The starting design is a 65-residue minibinder of three helices, set against a hemerythrin-like protein from Hexacorallia.

Target sequence: MGLPPIECPFDIPKPFRHPDLFDKFSNCDPLPIFFLNRWNESFKVFYQNLDDEHRGLFDVVFDVDAKRGDAGAVSKAASAFKGHFTTEEAEMKKGVDAGKLDGAHYKGHCTAHNKFLELFGSFGNNLGDDEINYSMKWLVNHIKSTDFHYKGKLIQ

Starting binder: QSPEEEREFLKELEYDLKGASLKELEQLFDKVEKIAEQNGEDSEFLYEILDVISDAMAERIKASQ

Modelled complex:
Amino acid sequence: MGLPPIECPFDIPKPFRHPDLFDKFSNCDPLPIFFLNRWNESFKVFYQNLDDEHRGLFDVVFDVDAKRGDAGAVSKAASAFKGHFTTEEAEMKKGVDAGKLDGAHYKGHCTAHNKFLELFGSFGNNLGDDEINYSMKWLVNHIKSTDFHYKGKLIQ
Amino acid sequence: QSPEEEREFLKELEYDLKGASLKELEQLFDKVEKIAEQNGEDSEFLYEILDVISDAMAERIKASQ
């Protein structure tokens, strides 16, 4: 006893067919409302240039957070995302042309990149907690769910 | 769980998340991500759940602009 109420304020309304998952969500230990991930070995896709670029994306998001309101930091981050997506899409295209990577995945992957760039570009220079937190969460999930799909399937 | 059951769950989740605030979505994302990291090889469906939450977060941010 003695601790403040656990900061787990969200219950997903019924009905869900997987109540065990949502019971776990409802009963989680308190988590920080704001948390930025750092790049680590678990993010590796095992292509050196792409892994280096992924690490750089974490760095630019941290820099935007450290320099809130700085148009230079935001422009650098936007350029880093766009440059990385250009490189990654070119590598994936080679994989598709070689018959190693599924073309439907490639198209969906490029769509995800375009949607993120559009949203990030709409933030302007005054990113607050919401925009920065979203950008980091997008980056983490995108690497581990979408980018992992091309492991072993690029022409390098 | 069958692929059809998973698709139905994701549709119901998407609908139910419409009532959640951005802060609630952020906290839900963190909880599910922690579970996905703990489940390792069994985490594919959890990452599909994270995609749905992420899209809902994007919608809230767009709406606030």

The binder's second and third helices make most of the contact, lying along the target's helical stretch from L119 to S145. Near the middle, binder F29 rests against target K137 and N141, and binder D30 forms a salt bridge with K137. Binder Y47 covers target K144 and S145, while binder M57, A58 and I61 gather around target Y134. All structures and binding effects described here are computed, not measured. Every swap is in the binder.

## Design 1: E26S

Binder E26, in the second helix, hydrogen-bonds to target N133 but holds its negative charge close to target D130. For the E26S variant, the interface is predicted to bind better. Serine keeps the bond to N133, and the binder settles into a shifted position. The likely benefit is that the long glutamate no longer carries a like charge toward D130. E26S becomes the best design so far.

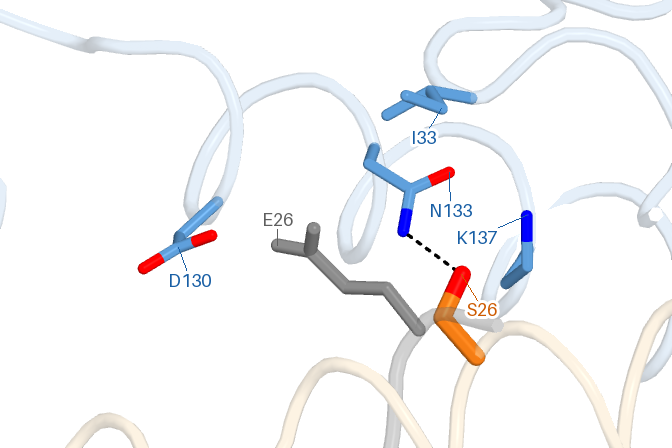
E26S near target D130, N133 and K137, with the old side chain in gray, the new one in orange and target residues in blue. Each close-up shows one of several predicted models, with close polar atoms joined by dashes; the text counts only contacts that most of the models share.

## Design 2: D42N/I61V

Binder D42 lies in a loop with no steady target contact, and I61, in the third helix, rests on target F123 and Y134. Carrying D42N/I61V, the binder is expected to bind about as well as the best design so far. N42 stays free, and the smaller valine still reaches both rings, which may explain the tolerance. Binder Q65 trades its hydrogen bond to target S122 for one to E131. Neither swap is kept.

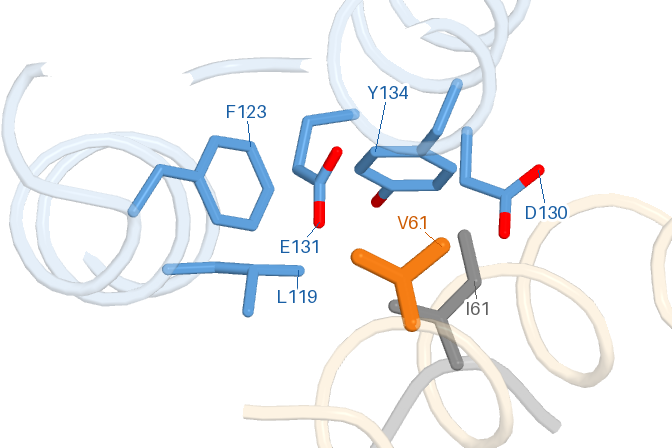
I61V beside target F123 and Y134.

## Design 3: F29Q/I61V

I61V returns, now paired with a swap at binder F29, whose ring lies against target K137 and N141. After F29Q/I61V, the predicted affinity is far lower. Q29 retains K137 but loses N141, while V61 keeps its aromatic neighbors. Since I61V was tolerated in design 2, the missing ring is the likelier cause, although this pair does not isolate it. Both swaps are dropped.

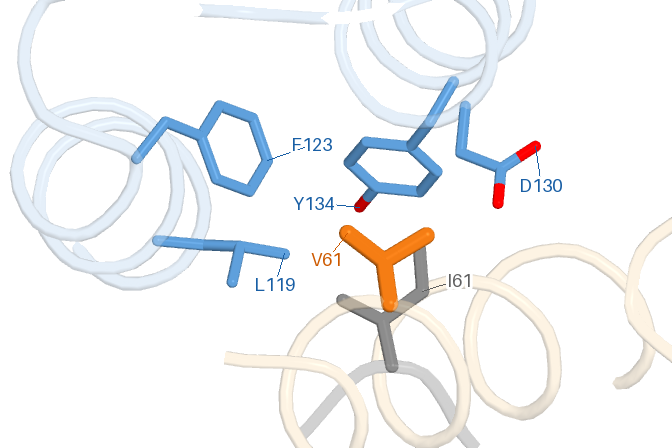
I61V with target L119, F123, D130 and Y134.

## Design 4: E12K/K62Y

Binder E12, in the first helix, has no regular partner on the target, and K62, in the third, leans on target L119. The E12K/K62Y interface is modelled as binding worse. K12 now meets target D11, Y62 stays on L119, and the shifted binder picks up contacts with target F10. These contacts do not explain the decline, and neither swap can be singled out. The pair is set aside.

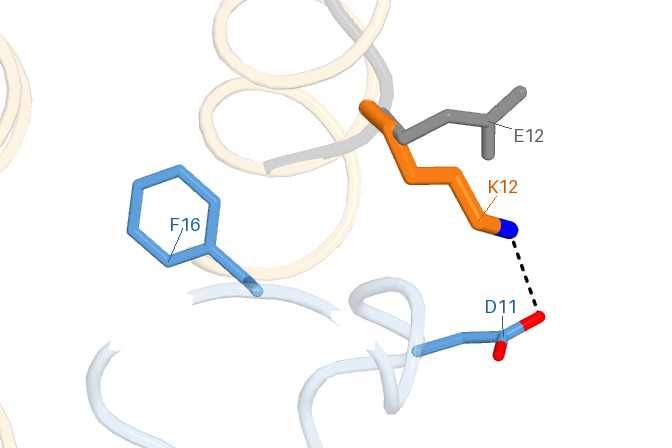
E12K near target D11 and F16.

## Design 5: M57L

Binder M57, in the third helix, nestles against target Y134 and K137. Carrying M57L, the binder is predicted to be weaker than the best design so far. Leucine touches the same residues, but the binder moves. Perhaps the flexible, unbranched methionine fits between the tyrosine ring and the lysine chain in a way that branched leucine cannot. M57 stays.

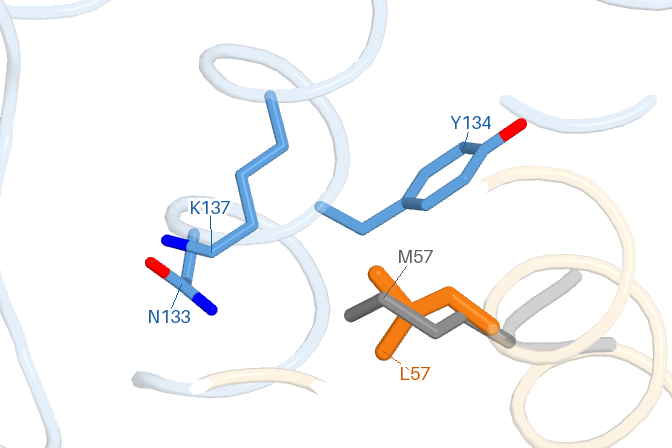
M57L beside target N133, Y134 and K137.

## Design 6: E41R

Binder E41 sits in the loop between the second and third helices, without a lasting target contact. After E41R, the computed affinity is about the same. Arginine finds no steady partner either, so reversing the charge here seems to matter little. The swap is not kept.

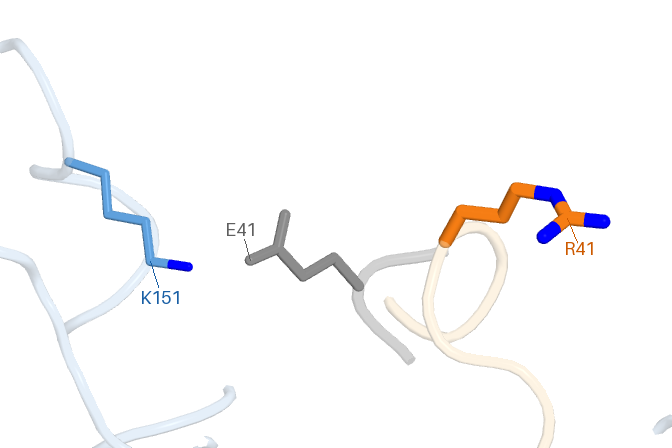
E41R and target K151.

## Design 7: L50F/Q65L

Binder L50, in the third helix, only grazes target N141, and the terminal Q65 hydrogen-bonds to target S122. For L50F/Q65L, the predicted interface binds far worse. F50 presses more fully against N141, while L65 cannot form the side-chain hydrogen bond and merely brushes S122. Crowding near N141, the lost bond or both could be responsible. Neither swap is carried forward.

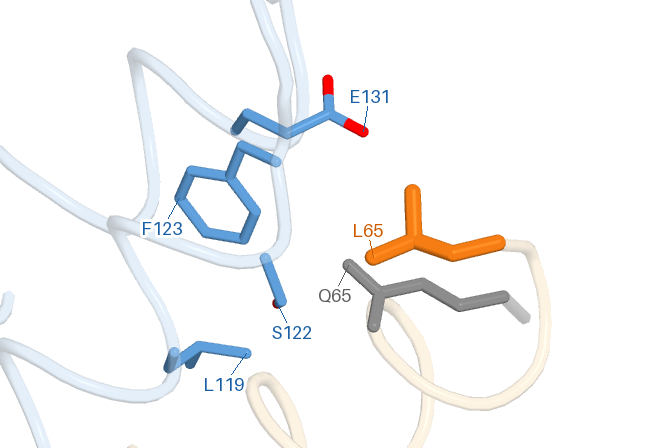
Q65L near target L119, S122, F123 and E131.

## Design 8: Y47E

Binder Y47, in the third helix, lies across target K144 and S145. Carrying Y47E, the binder is expected to be far weaker than the best design so far. Glutamate keeps S145 but loses K144, forming no salt bridge despite the opposite charges. A lysine offers a long hydrocarbon chain as well as a charged tip, and a broad ring probably suits that chain better. Y47 stays.

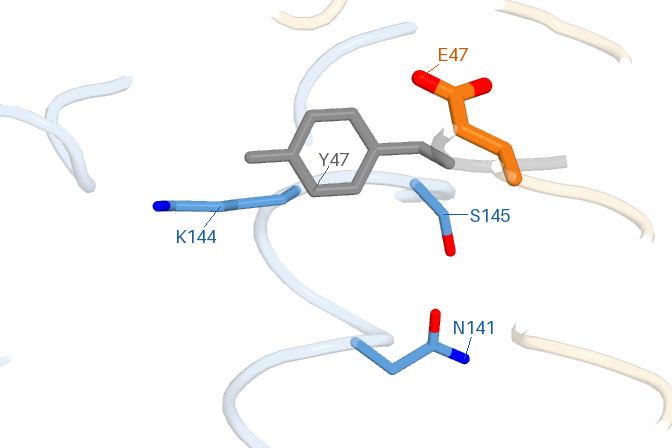
Y47E beside target N141, K144 and S145.

## Design 9: D42F/Y47M

This design changes the free loop residue D42 together with Y47, the binder's cover for target K144 and S145. After D42F/Y47M, the modelled affinity is far lower. M47 touches only S145, and F42 now reaches K144. The effects cannot be separated, but the result fits design 8: both replacements for the tyrosine lose hold of K144. The pair is dropped.

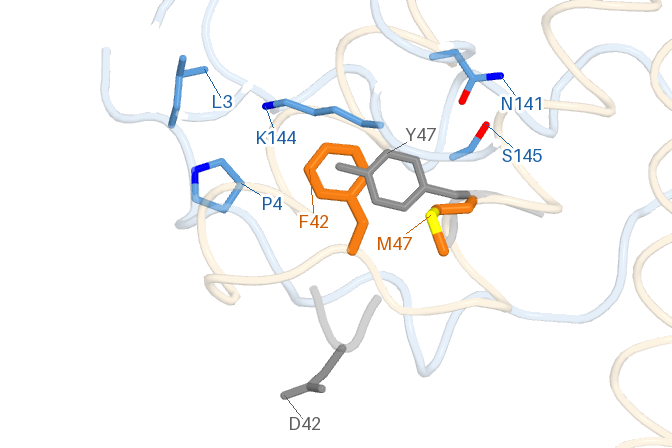
D42F and Y47M with target L3, P4, N141, K144 and S145.

## Design 10: F9L

In the best design so far, binder F9 in the first helix touches target I12. The F9L interface is predicted to bind much as before. Leucine makes no steady target contact, which suggests that the ring contributes little. Its partners also differed in the starting design, another hint of a loose contact. The swap is not kept.

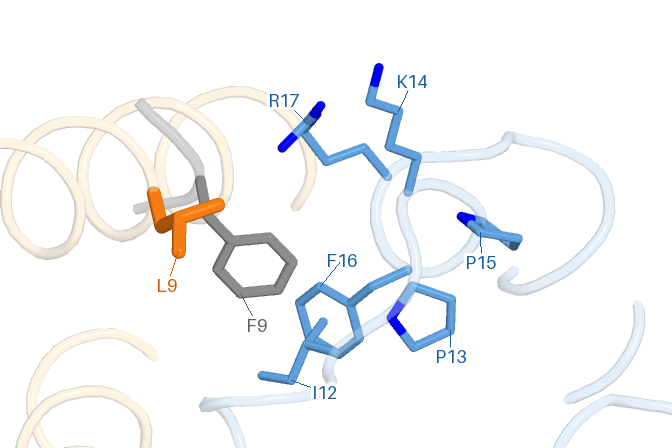
F9L near the target stretch from I12 to R17.

## Design 11: I35E

Binder I35, in the second helix, has no consistent contact with the target. Carrying I35E, the binder is computed to be about as strong as the best design so far. Glutamate just skims target K24 and F25, apparently too lightly for its charge to help or hinder. I35 is retained.

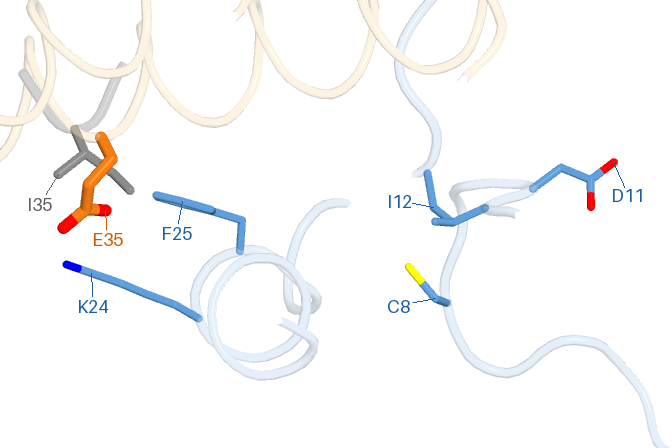
I35E near target K24 and F25.

## Design 12: L22F/E33Y

Both positions lie in the binder's second helix. L22 rests against target D130, while E33 hydrogen-bonds to target N37 and touches V140. After L22F/E33Y, the predicted affinity is higher.

Binder F22 spreads across target D130, N133 and Y134. Binder Y33 gives up the bond to N37, but lies against target L36 and V140 and hydrogen-bonds to K144. Binder E37 also gains a salt bridge with K144, and I61 extends to target D130 and E131. The rings plausibly fill space along the interface without displacing the binder, though neither can take the credit alone. Both swaps join E26S in the best design so far.

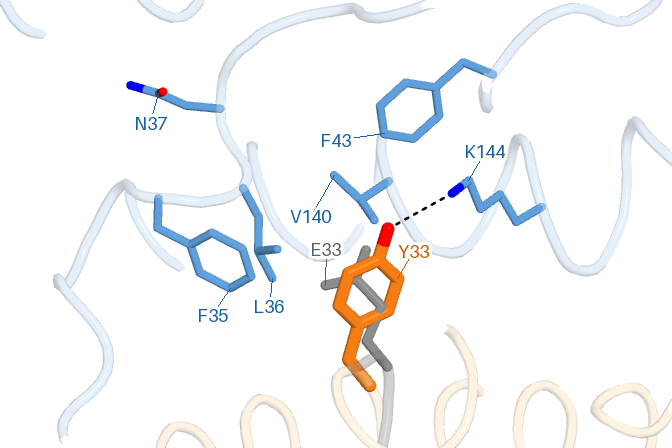
E33Y among target L36, N37, V140 and K144.

## Design 13: N39T

Binder N39, at the end of the second helix, makes only glancing contact with target E7. For N39T, the interface is expected to bind about equally well. Threonine loses that touch, which was probably worth little. The binder shifts and its D51 hydrogen-bonds to target S145, without a net gain. N39 stays.

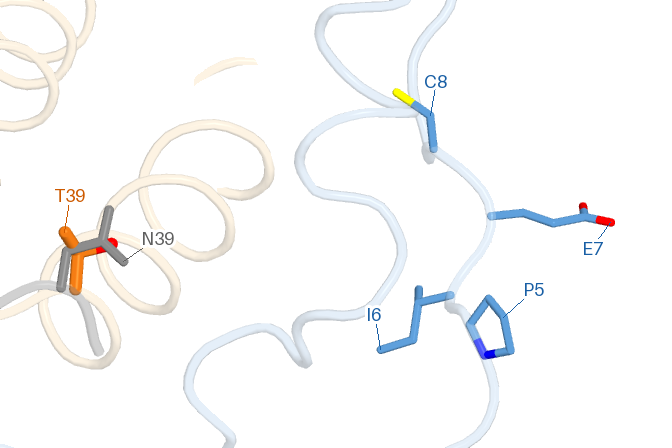
N39T near target P5, I6, E7 and C8.

## Design 14: Q38R

Binder Q38, also in the second helix, has no stable partner on the target. Carrying Q38R, the binder is predicted to match the best design so far, more or less. Arginine only brushes target K24, so the like charges presumably meet too loosely to matter. The swap is left behind.

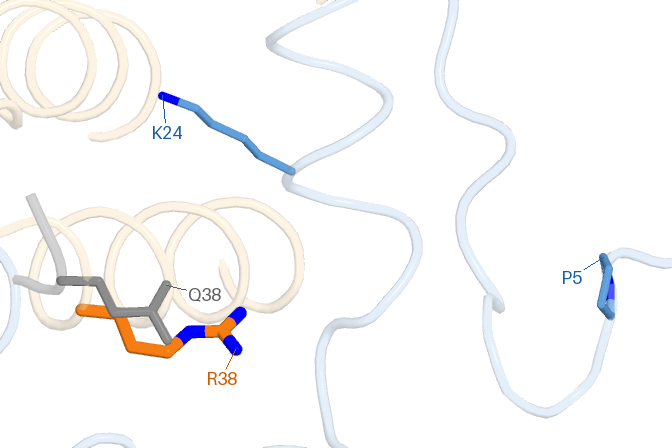
Q38R near target P5 and K24.

## Design 15: S26D

Binder S26, introduced in design 1, hydrogen-bonds to target N133. After S26D, the modelled affinity is essentially unchanged. Aspartate keeps that bond and adds a salt bridge and a backbone hydrogen bond with target K137, while binder M57 loses contact with that lysine. The gains and loss may cancel.

A negative charge is therefore acceptable here in the model. The trouble with glutamate was probably where its longer chain placed the charge. S26 is retained.

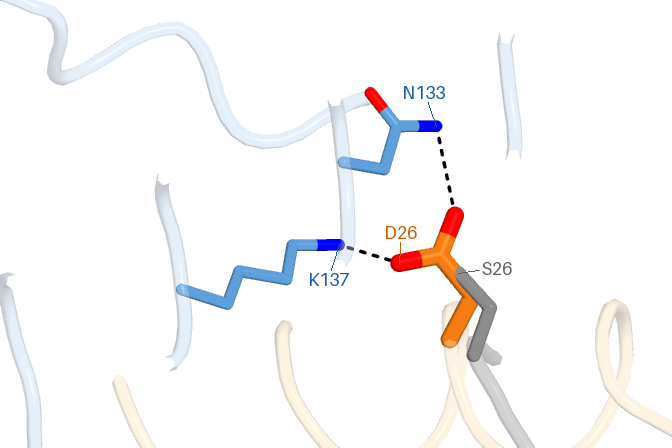
S26D beside target N133 and K137.

## Design 16: L17M

Binder L17, in the first helix, lies against the target's F22. For L17M, the computed interface binds about the same. Methionine loses that contact, while binder L28, V32 and I35 come to rest on target F25. This side of the interface seems able to exchange one hydrophobic contact for another at little cost. L17 stays.

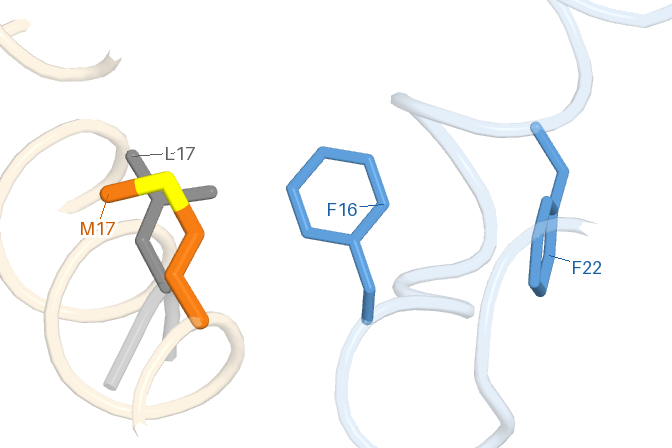
L17M near target F16 and F22.

## Design 17: F29Y

F29Y adds a hydroxyl to the binder ring that sits against target K137 and N141. With this swap, the binder is predicted to be far weaker than the best design so far. Y29 stays on K137 and hydrogen-bonds to its backbone, but loses N141. The binder shifts, breaking the bond from its Y33 to target K144 and the contact of its F22 with target N133. The site probably cannot accommodate a polar tip without disturbing its neighbors. The swap is dropped.

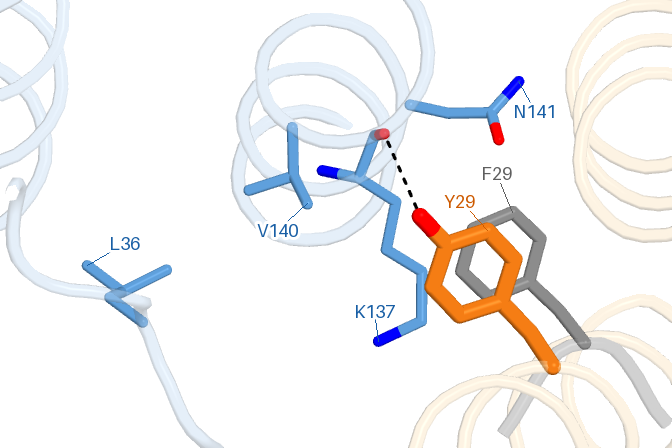
F29Y among target L36, K137, V140 and N141.

## Design 18: F29Q

Here F29Q is made alone, again removing the binder ring from target K137 and N141. After F29Q, the expected affinity is lower. Glutamine keeps K137 but not N141, and the bond from binder Y33 to target K144 disappears, as does the contact of binder M57 with K137. Every replacement tried at position 29 is more polar and loses N141, suggesting that the site needs phenylalanine's shape and nonpolar surface. F29 stays.

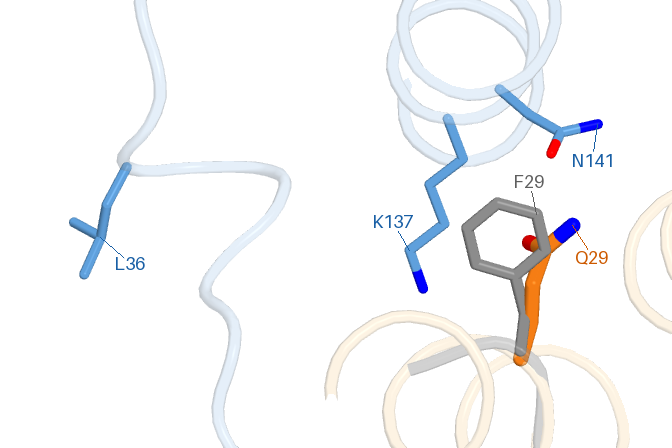
F29Q beside target L36, K137 and N141.

## The final design

The best design overall is design 12, which carries L22F/E26S/E33Y. It is predicted to bind far better than the starting design, and its interface is modelled with confidence.

Final binder: QSPEEEREFLKELEYDLKGASFKELSQLFDKVYKIAEQNGEDSEFLYEILDVISDAMAERIKASQ

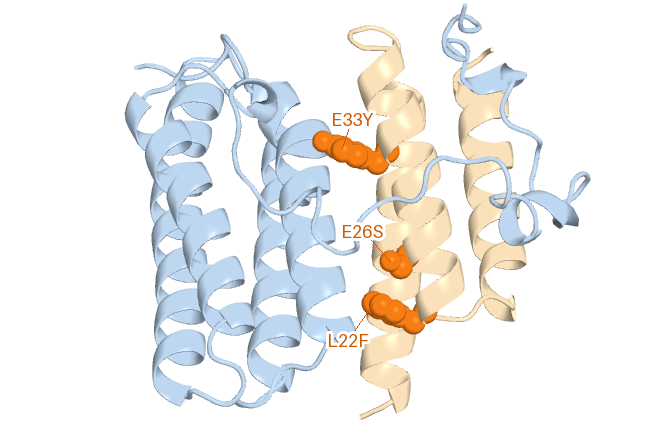
The final complex, with the target in pale blue, the binder in pale orange and the side chains that differ from the start as orange spheres.

## What this target wants from a binder

The predictions favor a binder whose second and third helices lay rings along the target surface from D130 to S145. The clearest preferences are phenylalanine at binder position 29, against target K137 and N141, and tyrosine at 47, over target K144 and S145. Phenylalanine at 22 and tyrosine at 33 are favored as a pair, the first beside target N133 and Y134, the second on L36 and V140 with a hydrogen bond to K144.

Binder position 26 does best with a short side chain that bonds to target N133, either serine or aspartate. Around target Y134, methionine is preferred to leucine at binder position 57, while 61 appears to accept isoleucine or valine. Binder D30 and E37 form salt bridges with target K137 and K144, though neither was varied.

The predictions argue against a long acidic side chain near target D130, a polar group at binder position 29, and removal of the ring at 47. The pairs E12K/K62Y and L50F/Q65L are also disfavored, with the cause unresolved. The single swaps at binder positions 9, 17, 35, 38, 39 and 41 make little predicted difference, so this target seems to reward fit at the center more than adjustments around the edges.